# Refining a helical minibinder against endoribonuclease YbeY

The target, YbeY from Alphaproteobacteria: MAIDIAIDILIEAGDWGEEADIRPLIEAAVAAAIRSGGIEVPEAAELSVLLTDDAHIRVLNRDWRDKDKPTNVLSFPGSDPDEPIGPMLGDIAVAYETTAAEALDAGRPLAHHISHLIVHGLLHLFGYDHEESDEAEAMERLETAILADLGIPDPYADTQPIDGGGGDPVETKAK

The 68-residue starting binder: EEEEEEEEEIEQEARKFRVVLRIRLRPLFEAEKKGNEEAVERIYEEILDFIFEFIFNILIIIFRRRRR

In silico complex, binder last:
């Protein structure tokens, strides 16, 4: 079953292992986002995923966002914000150390966290944002639905059965 | 087969170069539009270093095989 998007996966740095081992994970995350996210994808769409480390992503974060520090994921849209989304969707860069530390701190499998960051980054390429509370809620609900399609537990759930609901969402650091 | 491995390795490096260059050029363009001369000079120099690093990596791949 082929996805509609040609995905170029590039390991620049970090302890990601072999491309062949991580490619199915990334492809599944992208396919789930398209399937369950209601995202309309141009014909012949292309996406690149740059797997890297804190040192490299810090430079990108500084140059793109004027924040000279690492982050877990950055999205680089292929089109200007006021233009239609073209076949080159853009690029998603993921930093290994920050990603691994976040997964460890949350007690989550690294693979689940990587899948979440890929979904998160892809939604940004399609114009979703989390700077405002209503935007964040909409984006998080969509992420949760997409991850459920992958069999991944809700990353924003705060399990408190006595209180009968999830706690505050854990905001990802995908800026 | 060894020649195919060299070609595949060069292709992988070229794909990384193309992606990373695309990512890094956008901030250079934006800094230029904003008239931020310090950022332009810094980003430009870093992109040049990246280009030379790419060329060096390609040469290492080619000469590593041929030095035997």
């Amino acid at each position: 079953m082929a996805i509609d998007i040609a995905i170029d996966i590039l390991i620049e740095a970090g302890d990601w292992g072999e491309e062949a081992d991580i490619r199915p994970l990334i492809e599944a995350a992208v396919a789930a986002a398209i399937r369950s996210g209601g995202i309309e994808v141009p014909e012949a769409a292309e996406l690149s995923v740059l797997l890297t480390d804190d040192a490299h992503i810090r430079v990108l974060n500084r140059d793109w966002r004027d924040k000279d520090k690492p982050t877990n994921v950055l999205s680089f849209p292929g089109s200007d914000p006021d233009e239609p989304i073209g076949p080159m969707l853009g690029d998603i860069a993921v930093a290994y150390e920050t990603t691994a530390a976040e997964a460890l701190d949350a007690g989550r499998p690294l693979a689940h966290h990587i899948s979440h960051l890929i979904v998160h980054g892809l939604l940004h390429l399609f114009g979703y944002d989390h700077e405002e509370s209503d935007e964040a809620e909409a984006m998080e609900r969509l992420e949760t639905a997409i991850l459920a399609d992958l069999g991944i537990p809700d990353p924003y759930a705060d399990t408190q059965p006595i209180d009968g609901g999830g706690g505050d969402p854990v905001e990802t650091k995908a800026k | 087969e060894e020649e195919e491995e060299e070609e595949e390795e060069i292709e992988q490096e070229a794909r990384k170069f193309r992606v990373v260059l695309r990512i890094r050029l956008r901030p250079l363009f934006e800094a230029e539009k904003k008239g931020n001369e310090e950022a332009v000079e810094r980003i430009y120099e870093e992109i040049l270093d990246f280009i030379f690093e790419f060329i060096f990596n390609i040469l290492i791949i080619i000469f590593r095989r041929r030095r035997r």

The site combines a strand surface, where target L10, L50 and F76 lie among the acidic D8 and D91, with a helical stretch bearing target L60, R62, D63 and W64. Helix 1 of the binder spans both, while helix 2 meets target R62 and D63.

All structures and binding changes here are computed, not measured. Each round makes substitutions in the baseline, the best binder so far.

## Round 1: R26→K + Y44→E

Binder R26, on helix 1, rests against target W64, while Y44, on helix 2, has no lasting contact. With this pair applied, predicted binding is enhanced, and both substitutions enter the baseline.

K26 keeps target W64, adds F76 and hydrogen bonds to the backbone of P77, although binder I23 and R24 each lose a contact. Lysine may fit this aromatic patch better, but its effect is not separated from that of Y44→E.

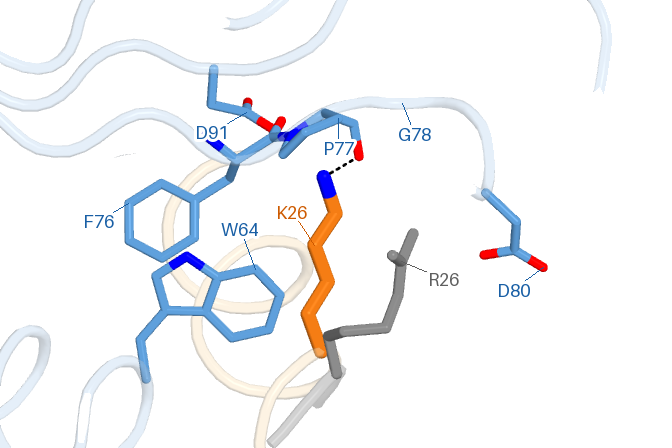
R26→K beside target W64, F76 and P77, with the old side chain gray, the new one orange and the target blue. These views use one predicted model apiece and draw its polar contacts as dashes; the discussion ignores those that don't recur across predictions.

## Round 2: R42→K + E46→K

On helix 2, binder R42 forms a salt bridge with target D63, and binder E46 with target R62. For this variant, binding is expected to decrease sharply relative to the baseline.

Both bridges disappear, and K46 puts a positive charge near target R62. Lost charge pairing and added repulsion are the likely causes.

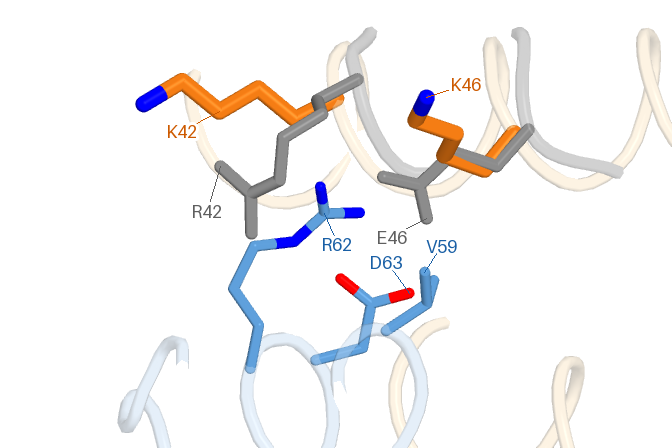
R42→K + E46→K near target V59, R62 and D63.

## Round 3: E30→R + I43→V

Binder E30, on helix 1, grazes target W64, and I43, on helix 2, lies against target D63. With these substitutions, the binder is predicted to hold the target less firmly.

R30 meets target W64 and hydrogen bonds to its backbone, but the shorter V43 scarcely reaches target D63. Helix 1 also loses contact with target S48 and M88. These packing losses may outweigh the new bond.

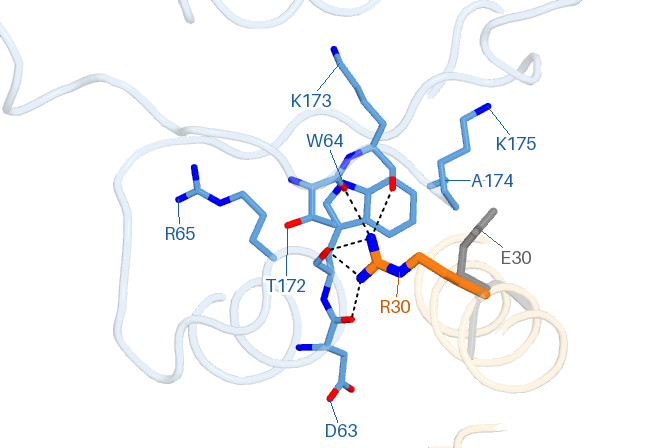
E30→R near target D63, W64 and R65.

## Round 4: K16→I + V20→I + R42→Q

On helix 1, binder K16 touches target L10 and V20 touches target L50; on helix 2, R42 pairs with target D63. The computed result for this variant is a loss of binding relative to the baseline.

Both isoleucines keep their partners, and I16 adds target E12. Q42 has no stable contact, however, and binder V19, K26 and I43 lose packing. A new salt bridge from binder R24 to target D63 apparently does not compensate.

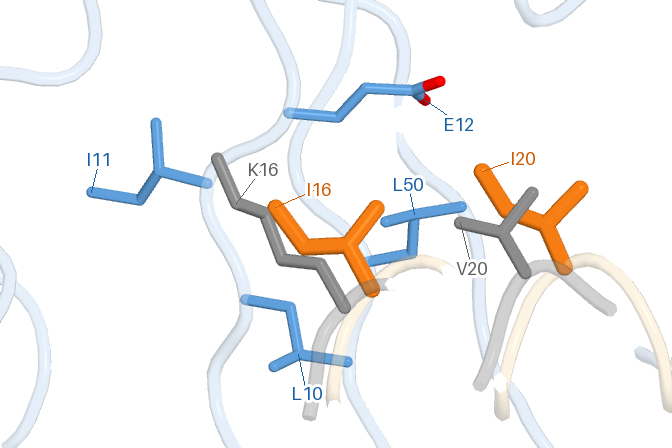
K16→I + V20→I beside target L10, E12 and L50.

## Round 5: V20→F + R42→I

Binder V20 still sits on target L50, and R42 still pairs with target D63. Predicted binding with this combination worsens greatly.

F20 lies against target L10 and E12 instead of L50, while I42 only brushes target R62. The ring may be too bulky for valine's place, and isoleucine cannot replace a polar link.

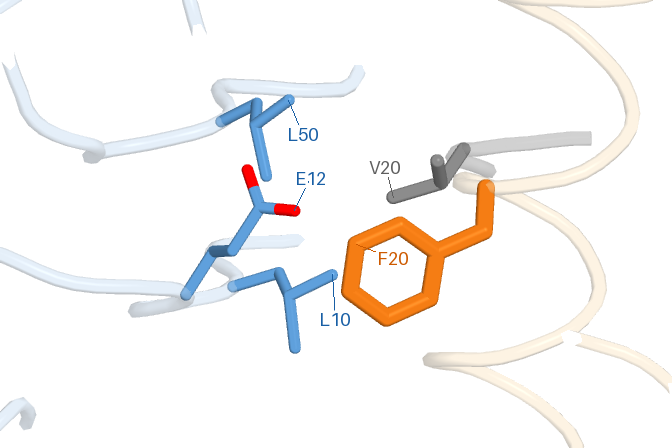
V20→F among target L10, E12 and L50.

## Round 6: Q12→E + R15→S

On helix 1, binder Q12 skims target L10, while R15 covers that leucine and forms a salt bridge with target D8. With both substitutions applied, modelled binding is reduced.

The new glutamate finds no partner, and S15 makes only glancing contact with target D8 and L10. Serine probably lacks the reach and charge needed here.

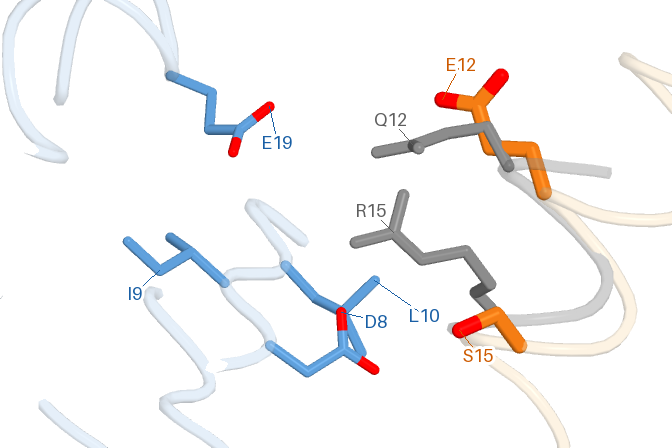
Q12→E + R15→S near target D8, I9 and L10.

## Round 7: V20→T + I23→R

Binder V20 touches target L50, and I23, a turn further along helix 1, nestles among target L50, L60, F76 and D91. Binding of this variant is expected to fall far below the baseline.

No reliable bound arrangement emerges, so new contacts cannot be assigned. Placing polar and charged groups on a largely hydrophobic patch is plausibly costly, even with target D91 nearby.

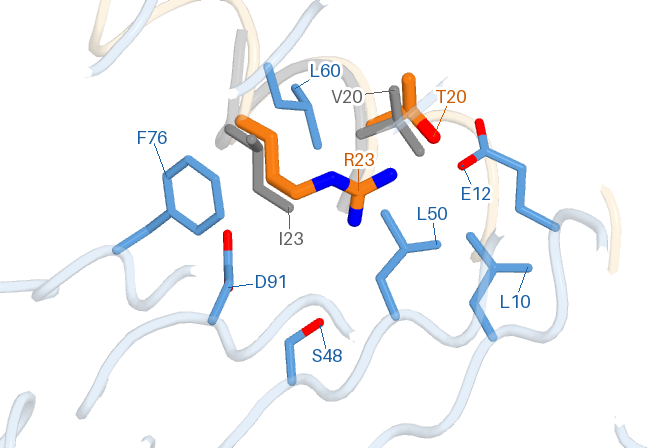
V20→T + I23→R with target L50, L60, F76 and D91.

## Round 8: R24→L + E46→S

Binder R24, on helix 1, only brushes target V59 and L60. Binder E46 pairs with target R62 but lies near the like-charged D63. With these substitutions, the binder is predicted to hold the target more firmly, and it becomes the baseline.

L24 packs against target L60 and D63, and S46 hydrogen bonds to both target R62 and D63. Contacts along helix 1 also shift, gaining target I11 and E12 while loosening at S48, L50 and F76. Leucine likely suits its hydrophobic neighbour, and a neutral hydroxyl can serve adjacent opposite charges without repelling either.

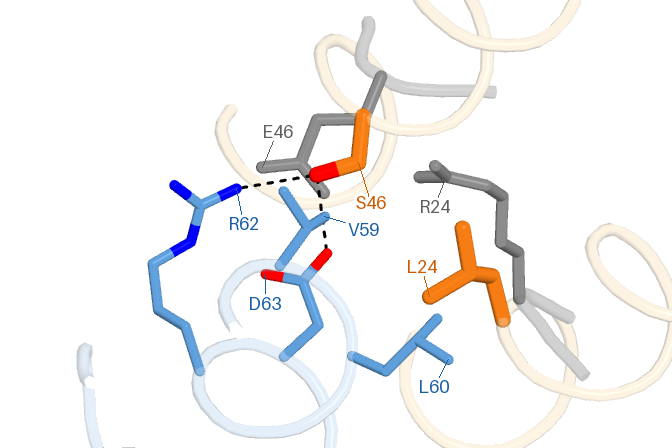
R24→L + E46→S beside target L60, R62 and D63.

## Round 9: K26→E + S46→L

Binder K26 now rests on target W64 and forms a salt bridge with D80, while binder S46 bonds to target R62 and D63. The computed result is a large loss of binding relative to the baseline.

The binder's placement is too uncertain to read contacts. Glutamate would presumably repel target D80, and leucine cannot supply serine's side-chain hydrogen bonds.

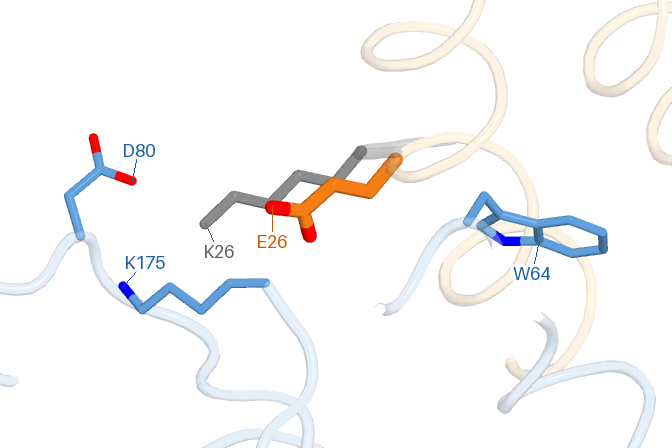
K26→E with target W64 and D80.

## Round 10: E2→P + K16→I + R42→Q

Binder E2, at the start of helix 1, has no target partner. Binder K16 contacts target L10, I11 and E12, bonding to the I11 backbone. Binder R42 pairs with target D63 and D66 but presses against the positive R62. Predicted binding improves, and all three substitutions are carried forward.

I16 lies on target L10 and E12, and P2 stays out of contact. Q42 touches target R62 and hydrogen bonds to D63, possibly relieving repulsion. K16→I and R42→Q were also part of the loss in round 4, where Q42 found no partner. The intervening substitutions at binder positions 24 and 46 may explain the difference, although the third substitution differs too.

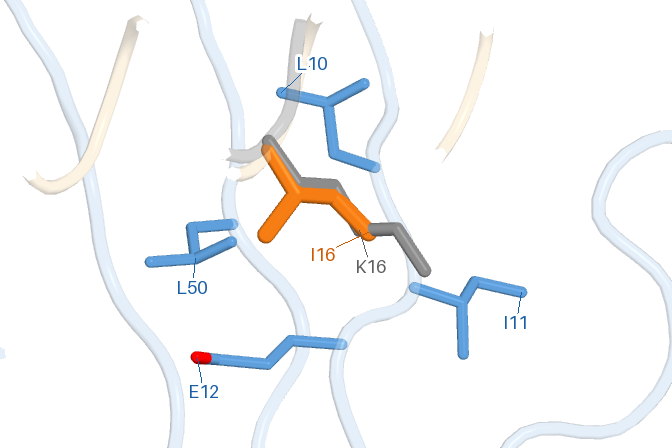
K16→I beside target L10, I11 and E12.

## Round 11: L24→A + Q42→R

Binder L24 contacts target L60 and D63, and binder Q42 engages target R62 and D63. With this pair applied, predicted binding is reduced.

A24 merely grazes target W64. R42 bridges to target D66 but loses the bond to D63 and sits against the like-charged R62. Both lost packing and repulsion may contribute.

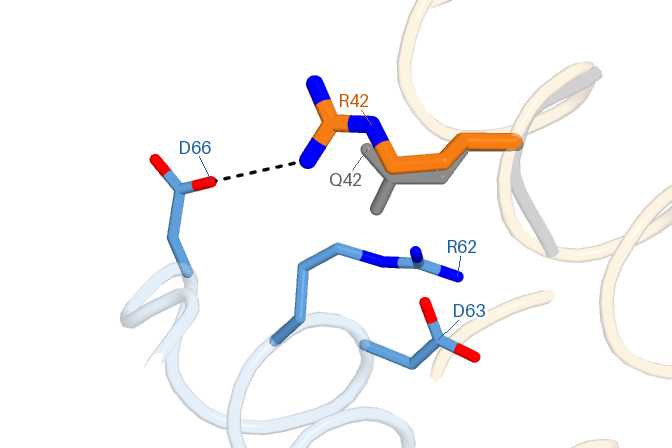
Q42→R near target R62, D63 and D66.

## Round 12: R22→L + I23→F

On helix 1, binder R22 forms a salt bridge with target D91, and I23 sits among target L60, W64, F76 and D91. Binding of this variant is expected to drop steeply from the baseline.

L22 has no lasting contact. F23 keeps its backbone hydrogen bond with target W64 but no longer packs against it, and binder V19 and L24 each lose a contact. The missing bridge probably matters, and the larger ring may displace the helix.

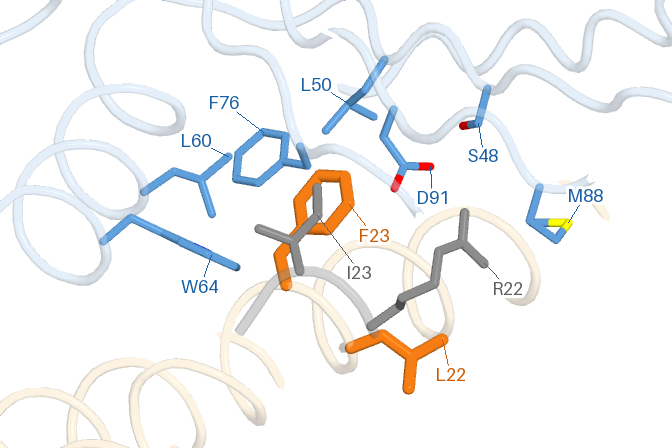
R22→L + I23→F among target L60, W64, F76 and D91.

## Round 13: V20→I + E30→M

Binder V20 now only skims target E12 and L50, and binder E30 has no stable partner. With these substitutions, the binder is predicted to hold the target about as firmly, so the baseline stands.

I20 makes the same light contacts and M30 makes none, which likely explains the tolerance.

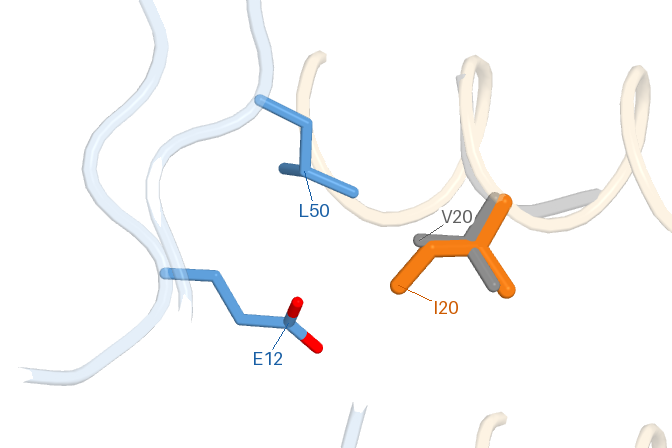
V20→I near target E12 and L50.

## Round 14: R15→K + V20→I + R68→Q

Binder R15 engages target D8 and L10, V20 remains in light contact, and the terminal R68 is unengaged. The computed result is approximate parity with the baseline, which is retained.

K15 preserves both the salt bridge and the packing, while I20 and Q68 add nothing. Set beside round 6, this suggests that position 15 needs length and positive charge rather than arginine specifically.

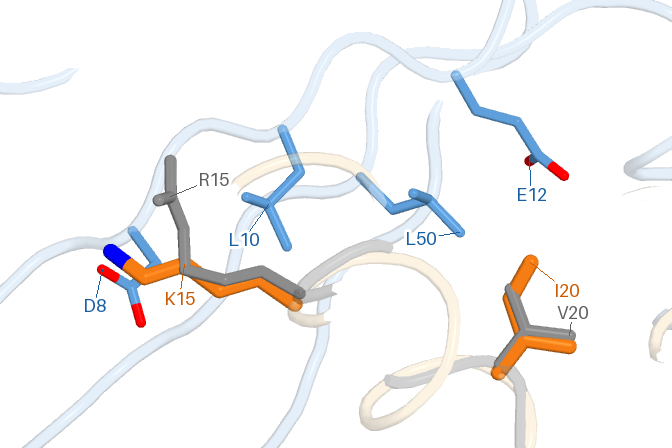
R15→K + V20→I beside target D8, L10, E12 and L50.

## Round 15: A14→I + V40→A

Neither binder A14, on helix 1, nor V40, on helix 2, consistently touches the target. Predicted binding holds, and the baseline is unchanged.

The replacements also stay out of contact, presumably the reason they matter little.

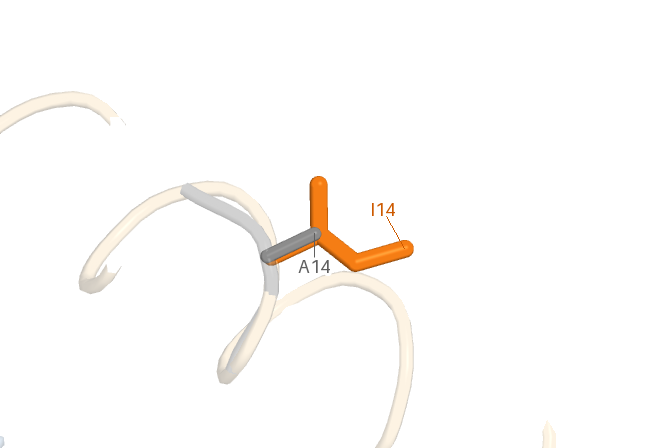
A14→I, with no target residue close enough to draw.

## What the target wants from a binder

The best design comes from round 10 and is predicted to bind far better than the start. It carries E2→P + K16→I + R24→L + R26→K + R42→Q + Y44→E + E46→S.

Its sequence: EPEEEEEEEIEQEARIFRVVLRILLKPLFEAEKKGNEEAVEQIEESILDFIFEFIFNILIIIFRRRRR

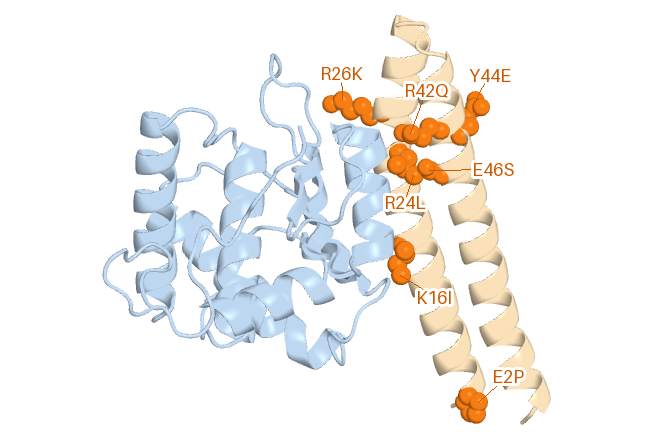
The final complex, with the target pale blue, the binder pale orange and side chains that differ from the start as orange spheres.

The predictions favor an aliphatic stripe on binder helix 1: I16 and V19 over target L10, I23 among target L60, W64 and F76, and L24 against target L60. Long, positive side chains flank it, with arginine or lysine at 15 for target D8, R22 for target D91 and K26 for target D80. On helix 2, they favor the neutral hydrogen bonders Q42 and S46 together, facing target R62 and D63.

Every round combines substitutions, so individual roles remain inferences. With that limit, the predictions argue against charge or aromatic bulk at binder position 23, a ring at 20, shorter side chains at 24 and 43, and loss of the flanking positive charges. They also disfavor lysine or hydrophobic residues at 42 and 46, where the target presents opposite charges side by side.